Mutating a nanobody against a carrier domain

The target is a carrier domain-containing protein from Actinomycetes: MDGAKVLSETTPDATAGRDITREVIRSVAAMTRRRPEDITGATRFHQDLDFDSTNVLELLMRLEADLDIEFDPDTFGTSAFETVDSLAAHVRTVFGA

The starting nanobody, numbered sequentially like the target: EVQLVESGGGLVQPGGSLRLSCTTSTSLSKFFLSGWYRQAPGKQRELVASILAEAYPDYADSMKGRFTISRDNARNTVFLEMNNLTTEDTAVYYCNAMRIGLKRGARDYWGQGTQVTVSS

Predicted structure:
Amino acid sequence: MDGAKVLSETTPDATAGRDITREVIRSVAAMTRRRPEDITGATRFHQDLDFDSTNVLELLMRLEADLDIEFDPDTFGTSAFETVDSLAAHVRTVFGA
Amino acid sequence: EVQLVESGGGLVQPGGSLRLSCTTSTSLSKFFLSGWYRQAPGKQRELVASILAEAYPDYADSMKGRFTISRDNARNTVFLEMNNLTTEDTAVYYCNAMRIGLKRGARDYWGQGTQVTVSS
Repeated sequence: MDGAKVLSETTPDATAGRDITREVIRSVAAMTRRRPEDITGATRFHQDLDFDSTNVLELLMRLEADLDIEFDPDTFGTSAFETVDSLAAHVRTVFGA
Repeated sequence: EVQLVESGGGLVQPGGSLRLSCTTSTSLSKFFLSGWYRQAPGKQRELVASILAEAYPDYADSMKGRFTISRDNARNTVFLEMNNLTTEDTAVYYCNAMRIGLKRGARDYWGQGTQVTVSS
């Protein structure tokens, strides 16, 4: 109940049937006109994709629409925007709430 | 109602420095993107700098190295440090902030602007 409830085995994962990392990759691929296979969880938004702040915002808006979720800026740590994996990890916490 | 209020503009000589501040009437932590635009007489409004959250800044190419954007959510303030100013930097500077929300998309909020004049 207090957000510490979840051990993974007893609560249905709200992301069941979804691969959050794949969804992030698909949105990035569409935005950059790259092949999805050229993007991995380790891909860095700034250093590898040359994303500016408006590109990151667009990505967040795409994910909100595609996943039917709402991001709260108060919940983002600065590390969330480092790599595809770090953003995907943050997105999973939105489903877990 | 969300209000953005700019301050710190004024008259400065070439080579000088200014720090602009933009204070929000509501919690700045609720805005994903904030930044500064400028508009010189007879020109279109152009991006100067933007910052996502407190740590992902971006700058127009001509501003890199001279301008620094930062954001302090505890003070509800976005800053623009401007160094080595030239007459080409003369403009009205506008604060912008964008809130993002489920299915409502992004909402833009703008300040009224603060005049920066670089003149000898």

Every complex here is modeled, and every binding outcome is a prediction, not a measurement.

Step 1. Problem: Binder S29 (CDR1) hydrogen-bonds to target D74, binder S50 (CDR2) does so to target S53, and binder D58 (CDR2) lies against the like-charged target D52. What does S29→Y + S50→L + D58→H do? Solution: The variant ranks far lower, and the starting design remains the current lead. No reliable pose emerges. Swapping small hydrogen-bonding serines for bulky residues may be costly, but no single mutation can be blamed.

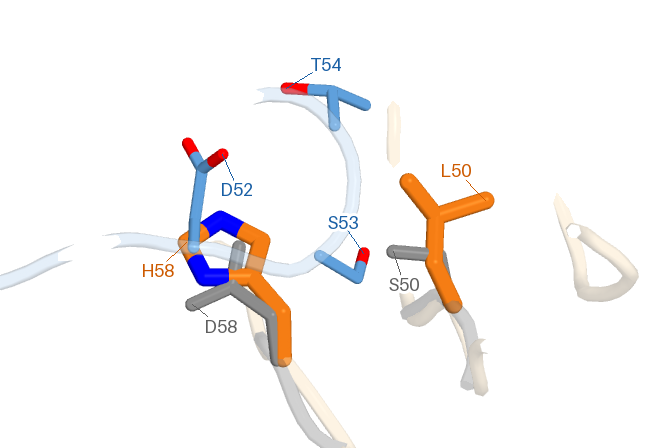
D58→H and S50→L, overlaid on the earlier pose near target D52, S53 and T54, with old side chains gray, new ones orange and target residues blue. These views use one predicted model apiece and draw its polar contacts as dashes; only those that persist from model to model count as bonds in the text.

Step 2. Problem: Binder K103 (CDR3) forms a salt bridge with target D68. How does K103→R fare? Solution: The ranking hardly moves, so lysine stays. Arginine holds no lasting target contact, which suggests the bridge contributes little.

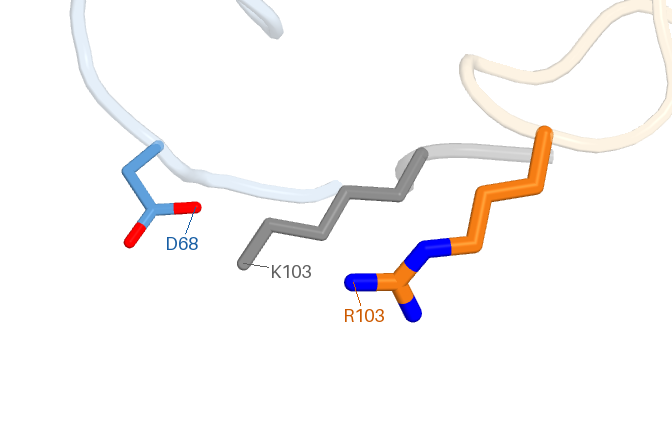
K103→R beside target D68.

Step 3. Problem: Binder A53 (CDR2) only grazes target F81. What follows from A53→R? Solution: The model finds this variant less likely to bind, and it is dropped. Its pose is uncertain; a long, charged side chain may fit poorly beside the aromatic ring.

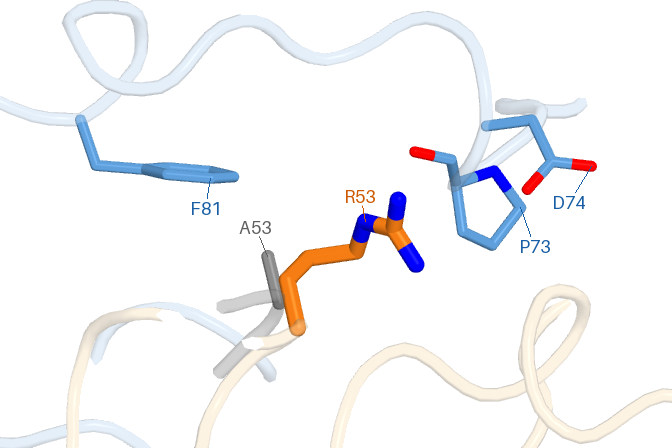
A53→R with target P73, D74 and F81.

Step 4. Problem: Binder F31 (CDR1) just brushes target P73. What happens with F31→R? Solution: It ranks far below the current lead and is discarded. The model cannot place it with confidence. So light a contact hardly explains the loss; perhaps phenylalanine helps shape CDR1.

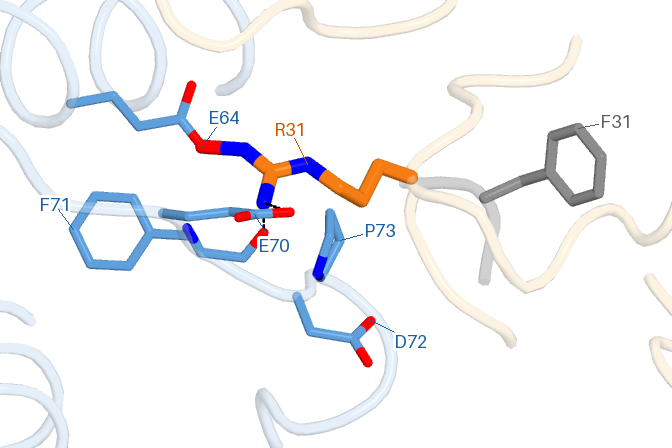
F31→R near target E64, E70, F71, D72 and P73.

Step 5. Problem: Binder G101 (CDR3) lightly meets target E64 and E70. What does G101→S change? Solution: Binding looks about as likely as before, by the model, and glycine stays. Serine finds no stable partner, and binder M98 loses touch with target L57. The added hydroxyl seems to offer nothing.

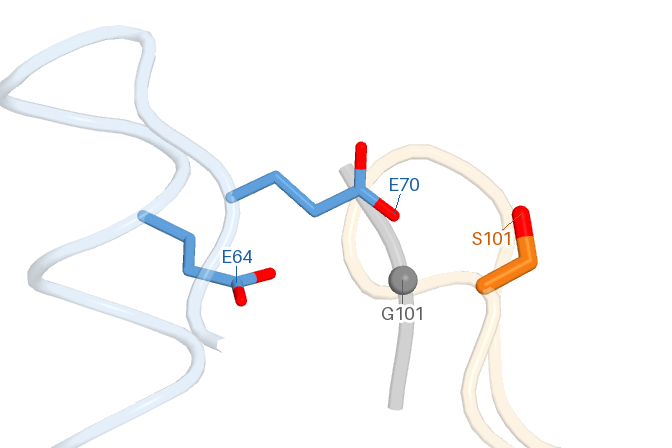
G101→S beside target E64 and E70.

Step 6. Problem: Binder F32 (CDR1) rests against target L57, L60, F71, D72, P73 and F76. Where does F32→H rank? Solution: Higher, and it becomes the current lead. Histidine keeps L57 and P73 and hydrogen-bonds to the backbone of target F71, while binder S29 gains a backbone-to-backbone hydrogen bond with target D74. A ring that can also satisfy a polar backbone group probably suits this edge of the hydrophobic patch.

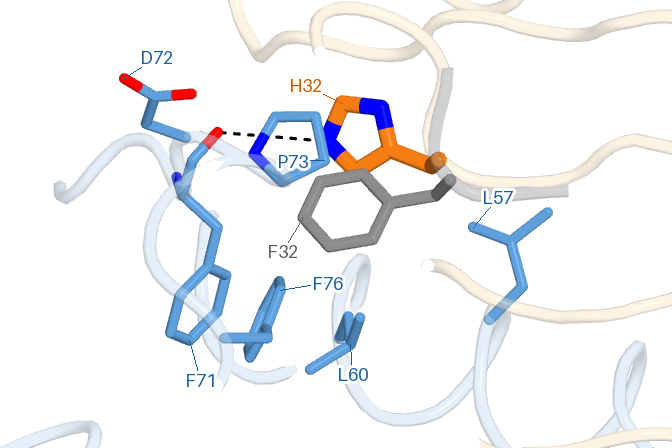
F32→H among target L57, L60, F71, D72, P73 and F76.

Step 7. Problem: Binder A55 (CDR2) sits against T78 in a target loop. What comes of A55→R? Solution: The variant ranks lower and is set aside. Arginine keeps that contact and hydrogen-bonds to the T78 backbone, and binder K30 and D58 gain polar contacts with target D74 and S53, respectively. However, binder S29 lets go of target D74, and binder L52 of target L57. The long side chain may shift the binder at the expense of packing.

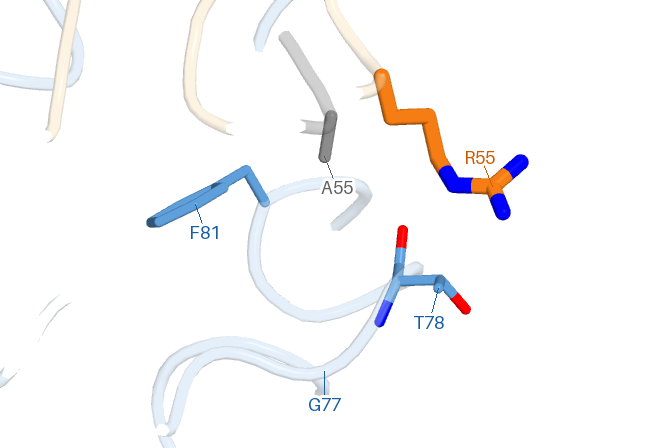
A55→R near target G77, T78 and F81.

Step 8. Problem: Binder L33 (CDR1) leans on L57 in a target helix. How does L33→F compare? Solution: By the model, it is far less likely to bind, so leucine remains. No dependable pose is found. Both side chains are hydrophobic, so the ring's size or shape is the likely obstacle.

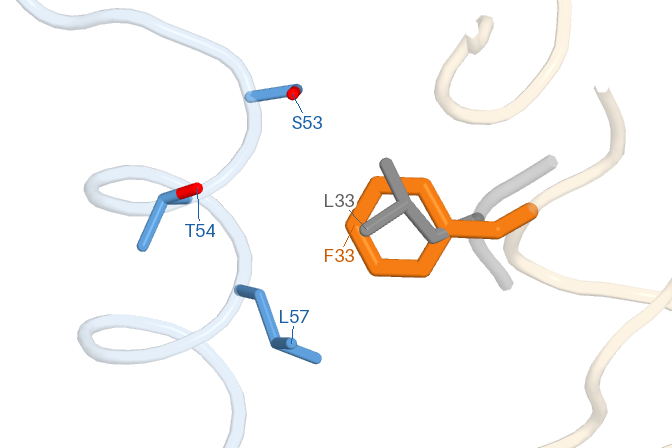
L33→F with target S53, T54 and L57.

Step 9. Problem: Binder S29 contacts target D74, and binder L52 (CDR2) covers target V56, L57 and F81. Binder Y56 (CDR2) nestles among target F45, H46, F51, D52, S53, V56 and F81, hydrogen-bonding to the H46 and F51 backbones. What does S29→K + L52→E + Y56→F do? Solution: It ranks much lower, and none of the mutations is kept. The pose is unresolved. Burying glutamate against hydrophobic residues is a plausible cause, though this step does not isolate it.

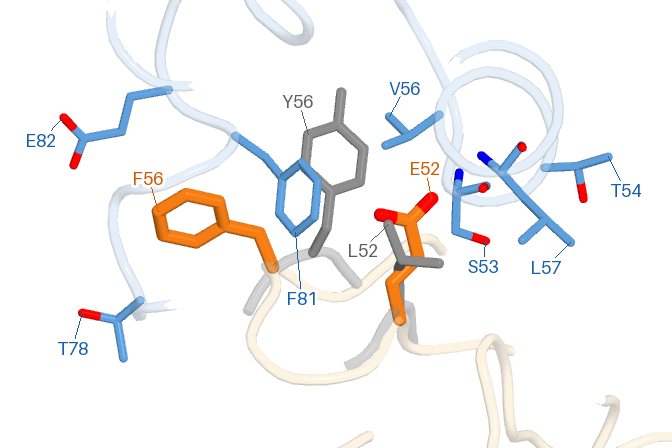
Y56→F and L52→E, overlaid on the earlier pose near target S53, V56, L57, T78 and F81.

Step 10. Problem: Binder F31 still skims target P73. What about F31→W? Solution: Predicted binding becomes far less likely, and phenylalanine stays. Again there is no trustworthy pose. Tryptophan and arginine both reach farther than phenylalanine, so space may be limited here.

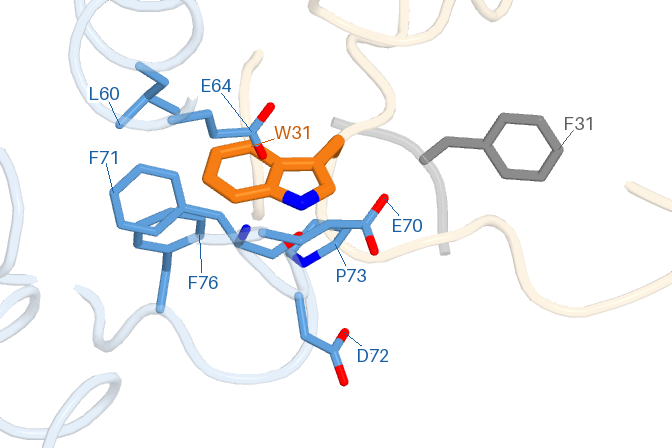
F31→W, overlaid on the earlier pose near target L60, E64, F71, P73 and F76.

Step 11. Problem: Binder E54 (CDR2) has no persistent contact with the target. What is the effect of E54→D? Solution: The variant ranks higher and takes over as the current lead. Aspartate has no steady partner either, but binder A55 now meets target F81, and binder L102 gains a backbone hydrogen bond with target E70. Binder S29 loses its backbone bond to target D74. The effect is presumably indirect, perhaps through the shape of CDR2.

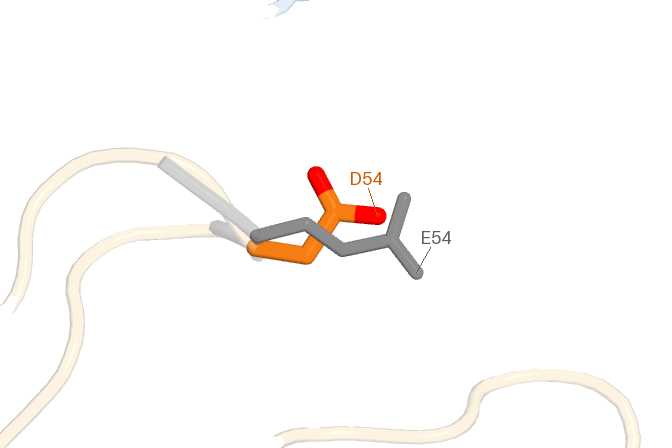
E54→D, with no target residue close enough to draw.

Step 12. Problem: Binder I51 (CDR2) makes no steady target contact, binder Y56 retains the contacts described in step 9, and binder A106 (CDR3) touches target M61. How does I51→V + Y56→F + A106→L fare? Solution: It is more likely to bind, by the model, and all three mutations enter the current lead. Valine stays off the interface, and leucine only grazes target L57 and M61. Phenylalanine gives up the hydrogen bonds and target F45 but keeps the other neighbors. Credit cannot be divided, but the hydroxyl appears dispensable, making Y56→F an unlikely sole cause of the loss in step 9.

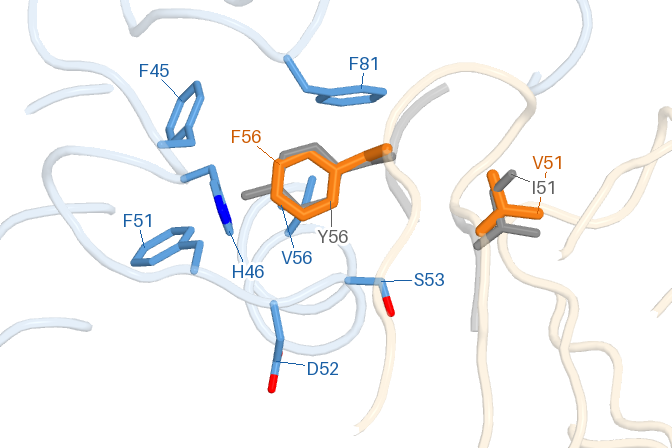
Y56→F and I51→V with target F45, H46, F51, D52, S53, V56 and F81.

Step 13. Problem: Binder M98 (CDR3) lies against target L57. What does M98→I bring? Solution: The two rank about level, and methionine is retained. Isoleucine also reaches L57, though binder H32 no longer does. Either hydrophobic side chain seems adequate.

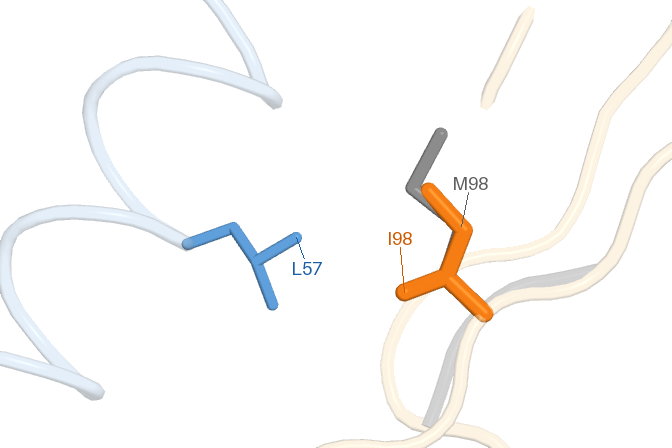
M98→I beside target L57.

Step 14. Problem: Binder L102 (CDR3) lies along target E64, D68 and E70, with a backbone hydrogen bond to E70. What happens with L102→R? Solution: The model rates binding as less likely, so leucine stays. Arginine touches only E70, losing the hydrogen bond and forming no salt bridge, while binder L106 settles against target L57. Fit apparently matters more here than opposite charge.

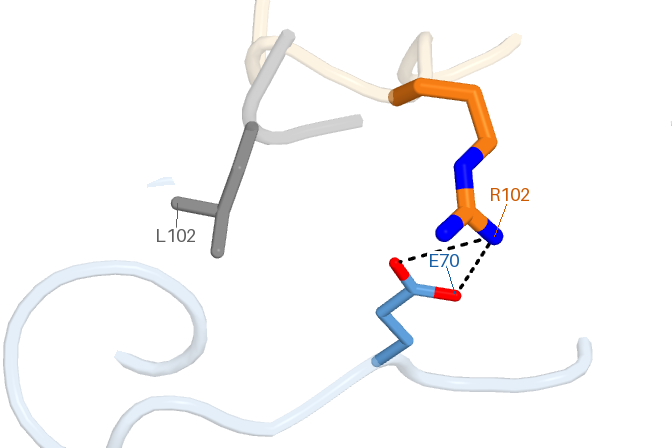
L102→R beside target E70, with the old binder overlaid on the new pose.

Step 15. Problem: Binder A55 now touches target T78 and F81. How does A55→S compare? Solution: Its rank is essentially unchanged, and alanine remains. Serine keeps both contacts and hydrogen-bonds to the backbone of target G77. Taken with step 7, this suggests that small size counts for more than an extra hydrogen bond.

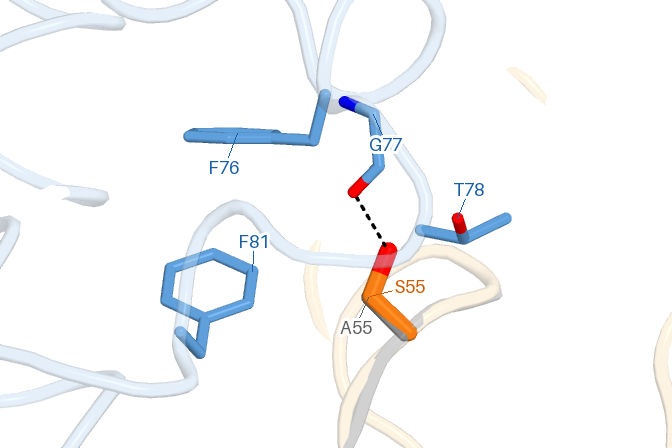
A55→S near target F76, G77, T78 and F81.

Step 16. Problem: Binder R99 (CDR3) has no regular target partner. What does R99→T do? Solution: It ranks about the same, leaving the current lead in place. Threonine also makes no steady contact, which probably explains the tolerance.

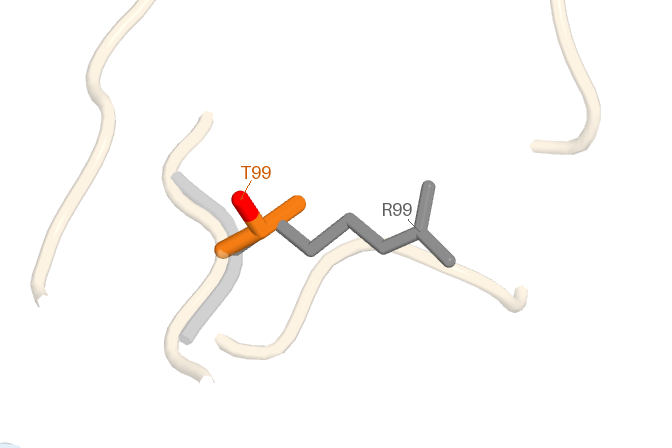
R99→T, with no target residue near enough to show.

The best design comes from step 12 and carries F32→H + I51→V + E54→D + Y56→F + A106→L. It ranks far higher than the start, and its predicted interface is confident.

Its sequence is: EVQLVESGGGLVQPGGSLRLSCTTSTSLSKFHLSGWYRQAPGKQRELVASVLADAFPDYADSMKGRFTISRDNARNTVFLEMNNLTTEDTAVYYCNAMRIGLKRGLRDYWGQGTQVTVSS

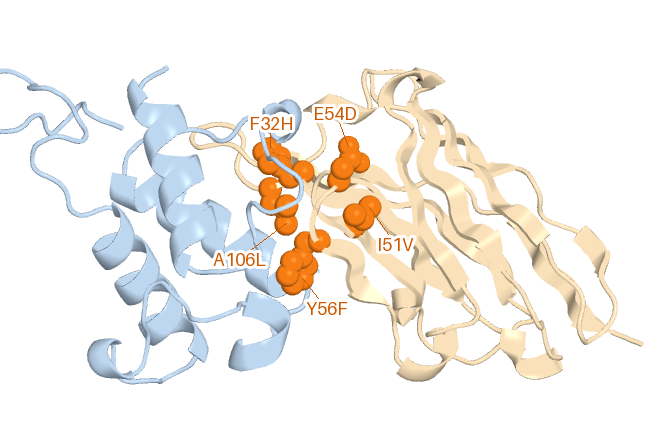
The final complex, with the target pale blue, the binder pale orange and the mutated side chains as orange spheres.

What does this target want from a binder? The predictions favor hydrophobic cover for its helical V56, L57, L60 and M61, supplied by binder L33, L52, M98 and I100. They favor an aromatic ring at binder position 56, between target H46, F51 and F81, and histidine at binder position 32, bonding to the target F71 backbone. Small residues suit binder positions 53 and 55, beside target F76, T78 and F81. Binder S50 keeps its hydrogen bond to target S53, leucine suits binder position 102 along the acidic edge, and aspartate outranks glutamate at binder position 54.

The predictions disfavor arginine at binder positions 31, 53, 55 and 102, tryptophan at 31, phenylalanine at 33 and, less certainly, a charge at 52. Although the target is acidic, added positive charge never raises the ranking in these steps.